Mutations in a nanobody designed against a DUF2314 protein

The target was a DUF2314 domain-containing protein from Paracoccaceae, possibly one domain of it: MIRATLAALCLLLSAPAWGQDPTVDVATDDPAMVRAYDGAAATLPAFLDRSGALTGTAGPLFSVKIAVPVDDTGMDDEVIWVSNVRIRRNGKAEGTLDNEPVAMPGKHAGDRIKFHLDDIRDWSLIGADQKLYGHYTTRVLLDHMDGAQADALRRILSENPVPADWQ

The starting nanobody, numbered sequentially along its chain, was: QVQLVESGGGLVQAGDSLRLSCAASGRTPISFVMGWFRQAPGKERERVASIYYDGKTTDYADSVKGRFTISRDNAKRTLYLQMNTLKPEDTAVYYCAATKYGDYDYWGQGTQVTVSS

Folding the sequences together gives this model.
Amino acid sequence: MIRATLAALCLLLSAPAWGQDPTVDVATDDPAMVRAYDGAAATLPAFLDRSGALTGTAGPLFSVKIAVPVDDTGMDDEVIWVSNVRIRRNGKAEGTLDNEPVAMPGKHAGDRIKFHLDDIRDWSLIGADQKLYGHYTTRVLLDHMDGAQADALRRILSENPVPADWQ
Amino acid sequence: QVQLVESGGGLVQAGDSLRLSCAASGRTPISFVMGWFRQAPGKERERVASIYYDGKTTDYADSVKGRFTISRDNAKRTLYLQMNTLKPEDTAVYYCAATKYGDYDYWGQGTQVTVSS
């Protein structure tokens, strides 16, 4: 007997995918993850400048990962990818949720969300070579992924997080 | 508002080939990763294969490596699964799924594949 079961079952298939970090999978003080956050932060200004986010809305190939506090649990943040980012001079930002959030009541993928520049933890760019640049946190998580999924992700990730022509 | 629609399922004999298609309709976010999943009666849904936006970066479950080929046509917003050398163990409902990042957010309703011995 086959039962039609909608979107709720997709969570039971979850080996962590490359673009989403479960809030409890990685301690914020893990040395490799700290280095990843530091690397992303150091290169974020160049990313934002090239994305158009500081003067308008970022182009479609540019995304950021933000941390959003989880209400009422005392748990760590929910991390989620956001596209179509705009950042104002006072650091207030907005963008479009790329994924369905777990701990944001009333929000769905495709909705706009407000955040701050300081909430950004990582960035993503699809380069002209079709390689995936940035993804500092994703590169740490490869060792925690299913082997086949990790191998595929290694093939599409650029060797260096920053494109060579950014200097 | 976003729909994934599978087609191409049916009844075949062991050793036969079958090609599944999945068409995306409606307002879809950019699909970085698309995949095929299957669920046999009384079993958990399992990943069969996935493919990235480049149309080249793929992964497969061990049980289907060498027999199944995933592909996508980004211009047509269509995902395919070529299934060769089918076995009775491949009998399942096959689901198309898509996401931009992370866990799969969008799912089709499934298409039945039945492989008789």

All structures and binding effects described here were predicted by computation, and none was measured.

Trial 1 combined two binder mutations, F to L at position 32 in CDR1 and D to A at position 105 in CDR3. The variant ranked far lower than the starting design, the first incumbent, and could not be placed reliably on the target. F32 had made no lasting contact, whereas D105 had hydrogen-bonded to target N99 and touched E100. Alanine cannot make that side-chain bond, but this pairing could not separate the two mutations.

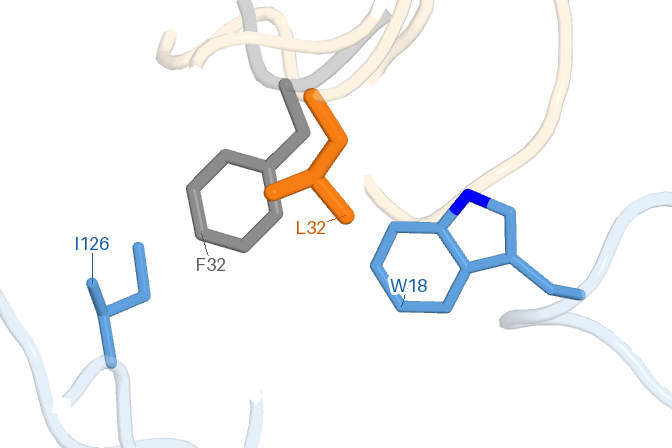
F to L at position 32, overlaid on the earlier pose near W18 and I126, with the old side chain gray, the new one orange and target residues blue. Each close-up shows one of several predicted models, with close polar atoms joined by dashes; the discussion ignores those that don't recur across predictions.

Trial 2 paired F to L at position 32 with T to A at position 58 in CDR2. Predicted affinity fell sharply, again without a dependable pose. T58 had hydrogen-bonded to target R155 through its backbone, which alanine retains, so the contacts offered no simple explanation. Either mutation might have disturbed the nanobody's own shape.

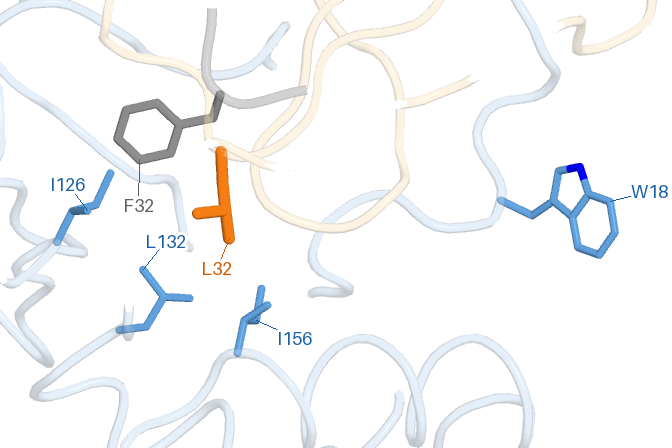
F to L at position 32, with target W18, I126, L132 and I156.

Trial 3 changed K to P at position 100 in CDR3, and the predicted effect was negative. The lysine had formed a salt bridge with D98 in a target loop. Proline still touched D98, and binder I30 gained contact with target L61, but the charge pair was gone. That loss, perhaps together with a stiffer backbone, probably explained the decline.

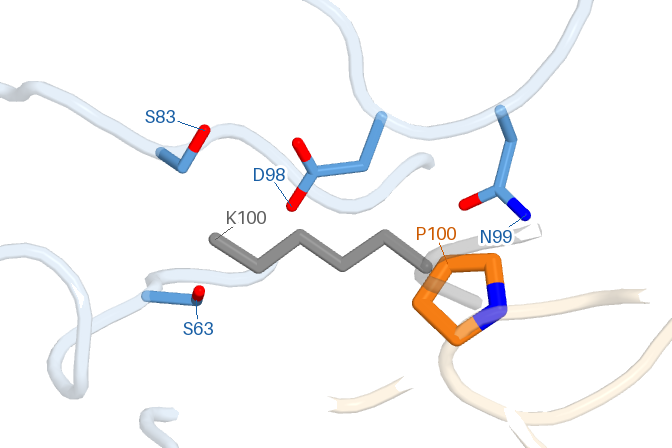
K to P at position 100, with target S63, S83, D98 and N99.

In trial 4, T to I at position 57 in CDR2 gave a variant expected to be a much weaker binder. Threonine had rested against A152 and I156 on a target helix, and with isoleucine no trustworthy complex emerged. A nonpolar neighborhood might seem to invite isoleucine, but the extra bulk may not have fitted, or the hydroxyl may have supported the binder's loop.

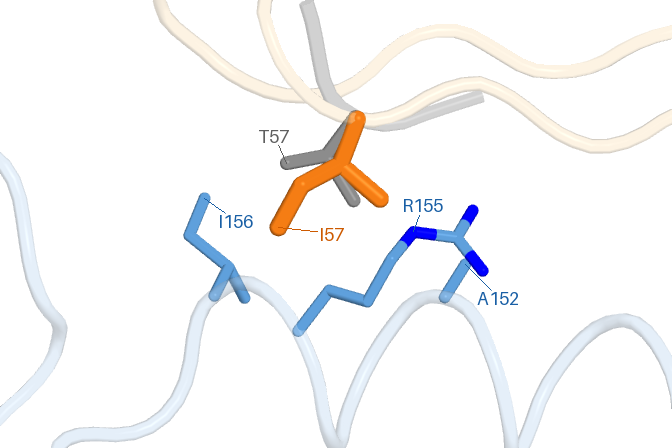
T to I at position 57, overlaid on the earlier pose by target A152, R155 and I156.

Trial 5 tested D to A at position 105 alone. It ranked far lower, and its placement was uncertain. This mutation was therefore enough to produce a decline like that of trial 1. The aspartate's polar contact with the target loop carrying N99 and E100 probably helped position CDR3, something a methyl group could not do.

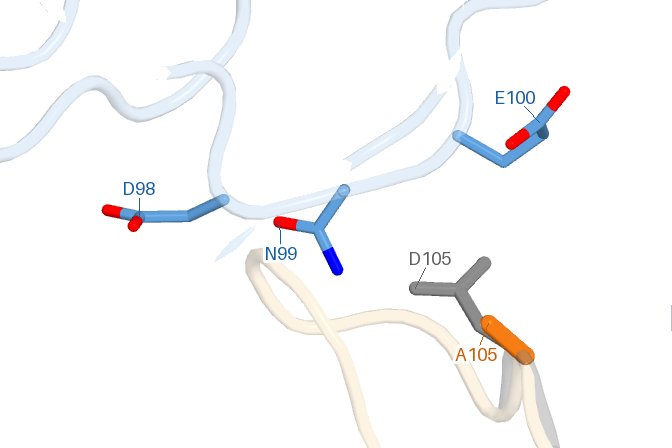
D to A at position 105, overlaid on the earlier pose by target D98, N99 and E100.

For trial 6, Y to D at position 52 in CDR2, the predicted effect was strongly negative. The tyrosine had covered L153 and I156 on the target helix, while the aspartate variant found no convincing pose. Placing a short, charged side chain against this hydrophobic patch would be expected to sacrifice packing and to cost the carboxylate its surrounding water.

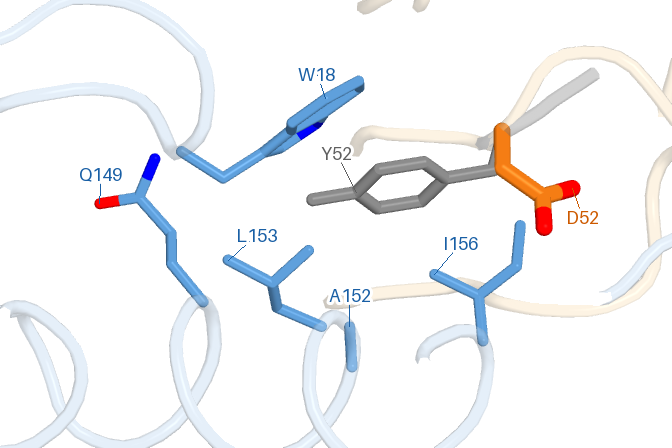
Y to D at position 52, overlaid on the earlier pose by target Q149, A152, L153 and I156.

Trial 7 changed F to W at position 32, and predicted affinity dropped steeply. The binding arrangement became unclear even though F32 had no persistent target contact to lose. The contacts did not explain this, although the larger ring might have distorted CDR1 or crowded the interface.

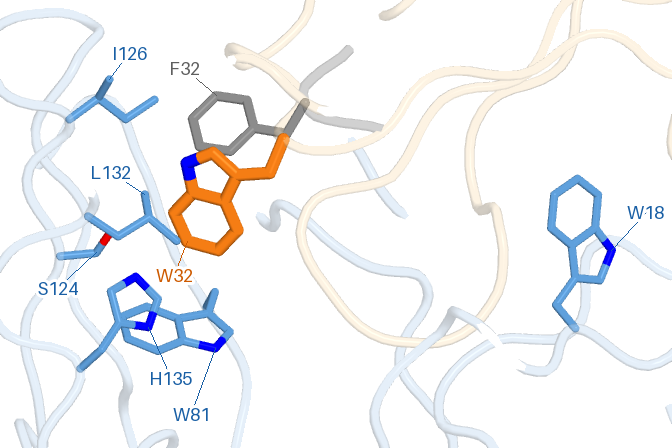
F to W at position 32, with target W18, W81, I126 and L132.

Trial 8 made two mutations, Y to I at position 52 and Y to N at position 101 in CDR3. The pair ranked far lower and yielded no reliable complex. One ring had lain against target L153 and I156, the other against H135. Isoleucine preserved hydrophobic character but not the flat shape, and asparagine preserved neither. The loss could not be assigned to one position.

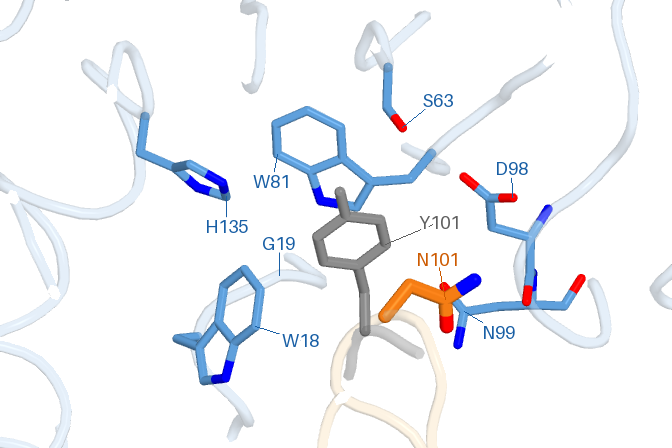
Y to N at position 101, overlaid on the earlier pose by target W81, N99 and H135.

In trial 9, V to F at position 33 in CDR1 was expected to give a weaker binder. Valine had made no regular contact, and phenylalanine reached target I156, but the pose moved. Binder I30 and F32 picked up target P60 and L132, and the hydrogen bond to the backbone of target Q130 passed from Y53 to Y52. Meanwhile Y52 left L153, and framework R47 lost its salt bridge with target D146. The new contacts apparently did not repay those displaced.

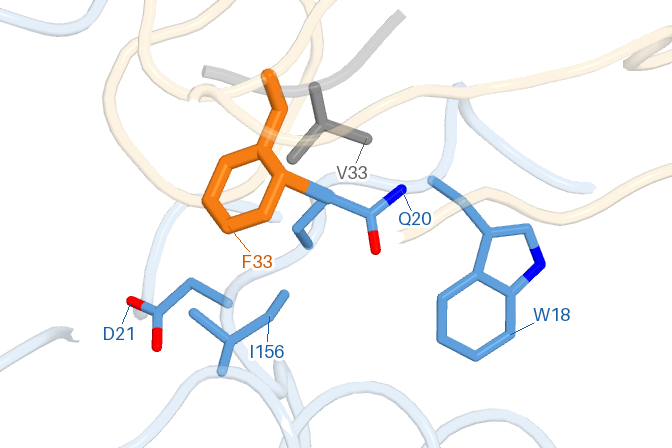
V to F at position 33, with target W18, Q20, D21 and I156.

Trial 10 combined R to F at position 27 in CDR1 with Y to F at position 104 in CDR3. Predicted affinity rose, and the variant became the incumbent with both mutations. R27 had made no sustained contact, but F27 lay against target T96, D98, A109 and G110, where small residues plausibly left room for a flat ring. The pose shifted, bringing binder K100 against target W81 and binder Y106 against target E100. Position 104 had no stable target contact before or after. F27 was thus the likelier source of the gain, though neither mutation was tested alone.

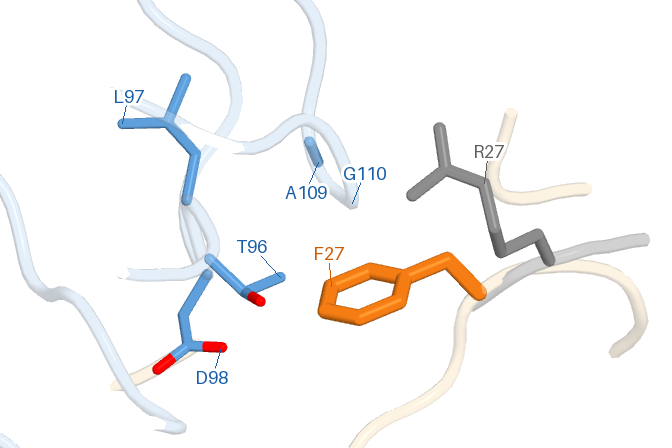
R to F at position 27, with the old binder overlaid on the new pose by target T96, D98, A109 and G110.

Trial 11 changed D to E at position 54 in CDR2, and it ranked far below the new incumbent. The aspartate had touched target Q130, and the glutamate variant could not be positioned with confidence. Since the charge was unchanged, the extra methylene probably mattered, either by misplacing the carboxylate or by altering the CDR2 turn.

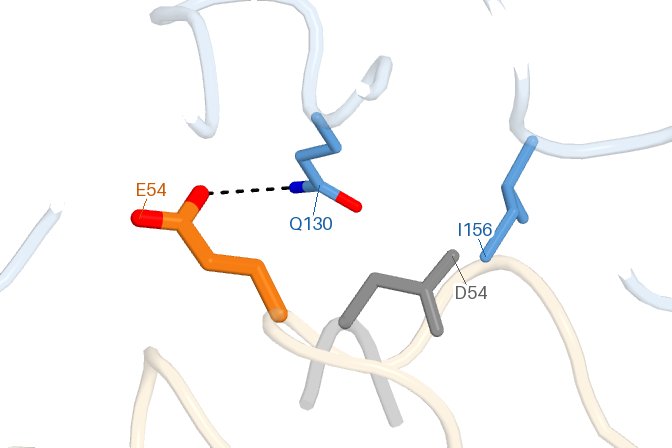
D to E at position 54, with target Q130 and I156.

Trial 12 changed F to K at position 27, with a large negative predicted effect and no well-defined pose. Lysine might have been expected to pair with target D98, but it gave up the ring that had covered T96, D98, A109 and G110. Like the original arginine, a flexible positive side chain seemed poorly suited to this patch.

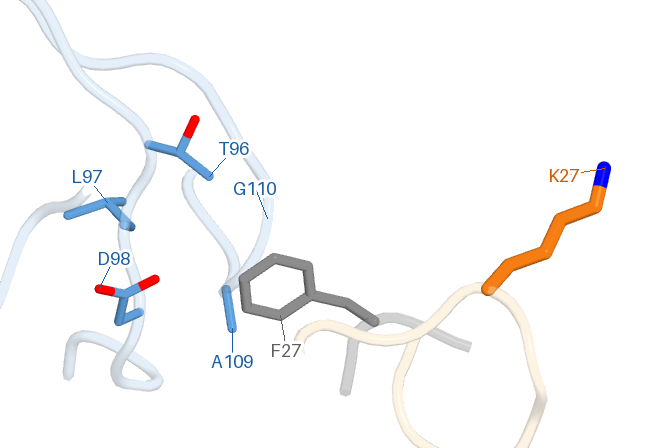
F to K at position 27, overlaid on the earlier pose by target T96, D98, A109 and G110.

With Y to Q at position 53 in CDR2, trial 13 was expected to be a far weaker binder. In the incumbent, tyrosine had nestled among target I126, Q130, L132 and I156 and hydrogen-bonded to the Q130 backbone. Glutamine can also donate a hydrogen bond, yet no dependable complex resulted. The largely hydrophobic surroundings probably needed the rigid face of a ring as well.

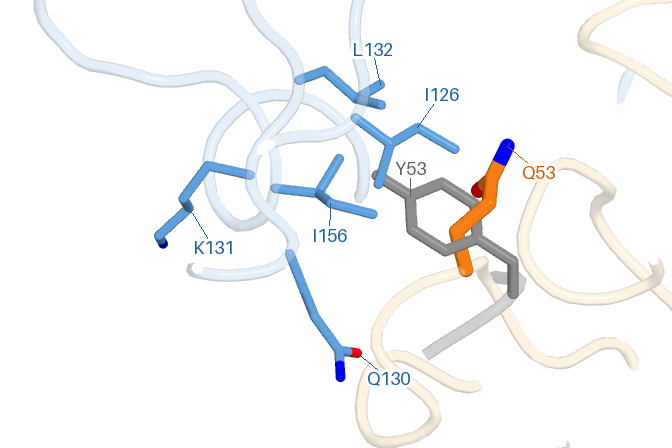
Y to Q at position 53, with target I126, Q130, L132 and I156.

Trial 14 paired F to L at position 27 with Y to V at position 106 in CDR3. Predicted affinity fell a long way, and the pose was unresolved. F27 had covered the patch around target T96 and G110, and Y106 had touched target E100 and A109. Smaller aliphatic side chains may have lacked the necessary reach, but their separate costs remained unknown.

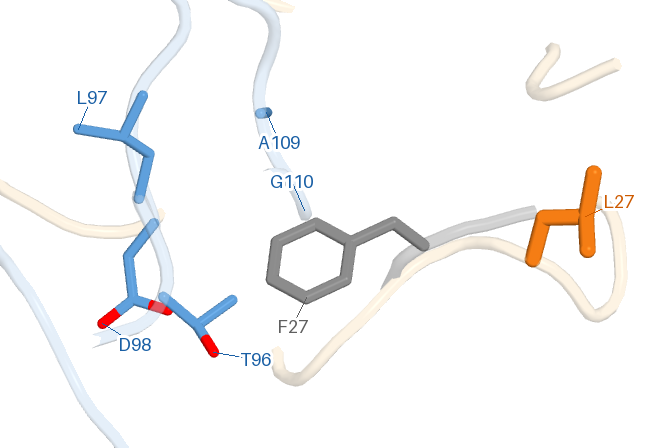
F to L at position 27, overlaid on the earlier pose by target T96, D98, A109 and G110.

Trial 15 changed Y to H at position 53. It ranked higher and became the incumbent, retaining F27 and F104. Histidine no longer pressed against target Q130 but kept the hydrogen bond to its backbone and the contacts with I126, L132 and I156. Elsewhere, binder D54 gained target I156 and Y106 gained N99, while D105 lost its hydrogen bond to N99. Taken with the glutamine result, this suggested that the site favored a ring able to donate a hydrogen bond, and that a compact one fitted more comfortably.

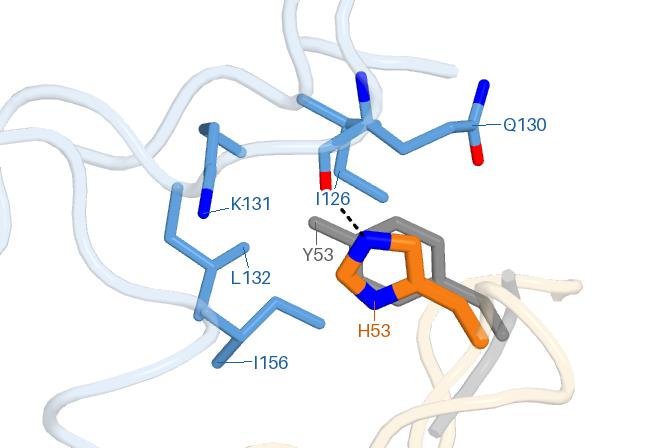
Y to H at position 53, with target I126, Q130, L132 and I156.

For trial 16, Y to L at position 101, the predicted effect was strongly negative. Tyrosine had spanned target W81, L132 and H135, and of these leucine kept only H135. The pose shifted, with binder T99, D105 and the L101 backbone forming hydrogen bonds to target N99, while F27 lost T96, D98 and G110. The ring at 101 may have held the orientation that allowed F27 to reach its own patch.

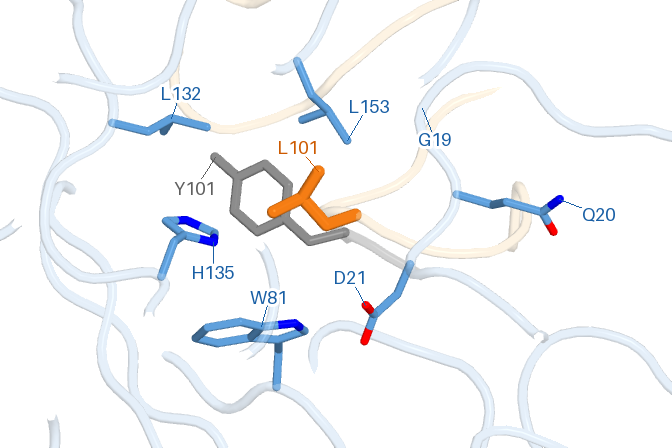
Y to L at position 101, with target W81, L132, H135 and L153.

Trial 17 changed D to N at position 103 in CDR3. Predicted affinity was essentially unchanged, and the incumbent stayed. Aspartate had only grazed target A8, D21 and T23, and asparagine touched Q20 instead. The negative charge seemed to matter little at this loosely engaged position.

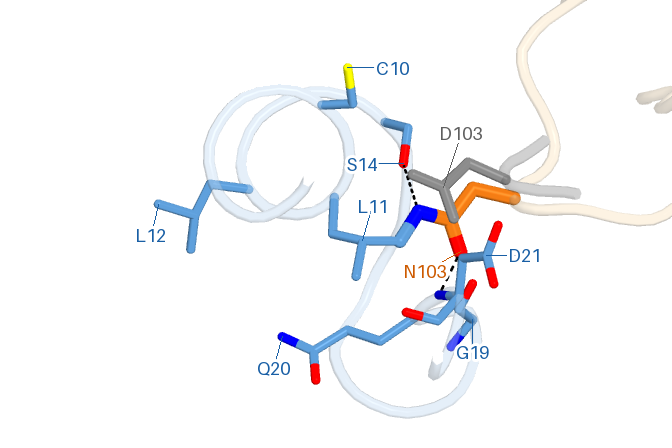
D to N at position 103, with target G19, Q20 and D21.

Trial 18 combined D to M at position 54 with G to R at position 102 in CDR3. It ranked far lower, with no credible placement. D54 had touched target Q130 and I156, while G102 had merely brushed D21. Methionine, like glutamate earlier, lengthened position 54, and arginine added bulk and restricted a flexible backbone. Either could have been responsible.

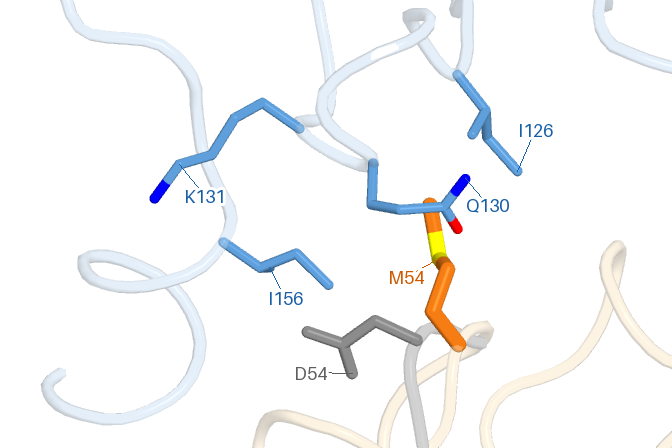
D to M at position 54, overlaid on the earlier pose by target I126, Q130 and I156.

The best design overall came from trial 15, carrying R to F at position 27, Y to H at position 53 and Y to F at position 104. It ranked far higher than the start, and its interface was predicted with confidence. Its sequence was: QVQLVESGGGLVQAGDSLRLSCAASGFTPISFVMGWFRQAPGKERERVASIYHDGKTTDYADSVKGRFTISRDNAKRTLYLQMNTLKPEDTAVYYCAATKYGDFDYWGQGTQVTVSS

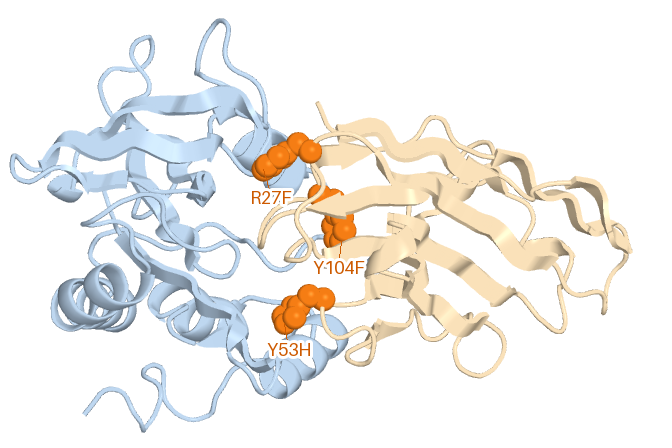
The whole final complex, with the target pale blue, the binder pale orange and the side chains that differ from the start as orange spheres.

For this target, the predictions favored rings at several binder positions: phenylalanine at 27 against target T96, L97, D98 and G110, tyrosine at 52 against L153 and I156, histidine at 53 among I126, L132 and I156 with a hydrogen bond to the Q130 backbone, and tyrosine at 101 against W81, L132 and H135. Short polar side chains, D54 and T57, suited the area around target I156.

Polar contacts completed the modelled interface. Binder K100 formed a salt bridge with target D98 and a hydrogen bond with S63, and binder D105 and Y106 hydrogen-bonded to the backbone of the target loop from D98 to E100. Binder R47 paired with target D146, and the T58 backbone bonded to target R155, although neither position was mutated alone.

The predictions argued against replacing those rings with non-aromatic side chains, removing the charged side chains at 100 or 105, and adding bulk at 32, 33, 54 or 57. Position 103 tolerated a conservative change. New contacts tended to be favorable only when the existing anchors largely stayed in place.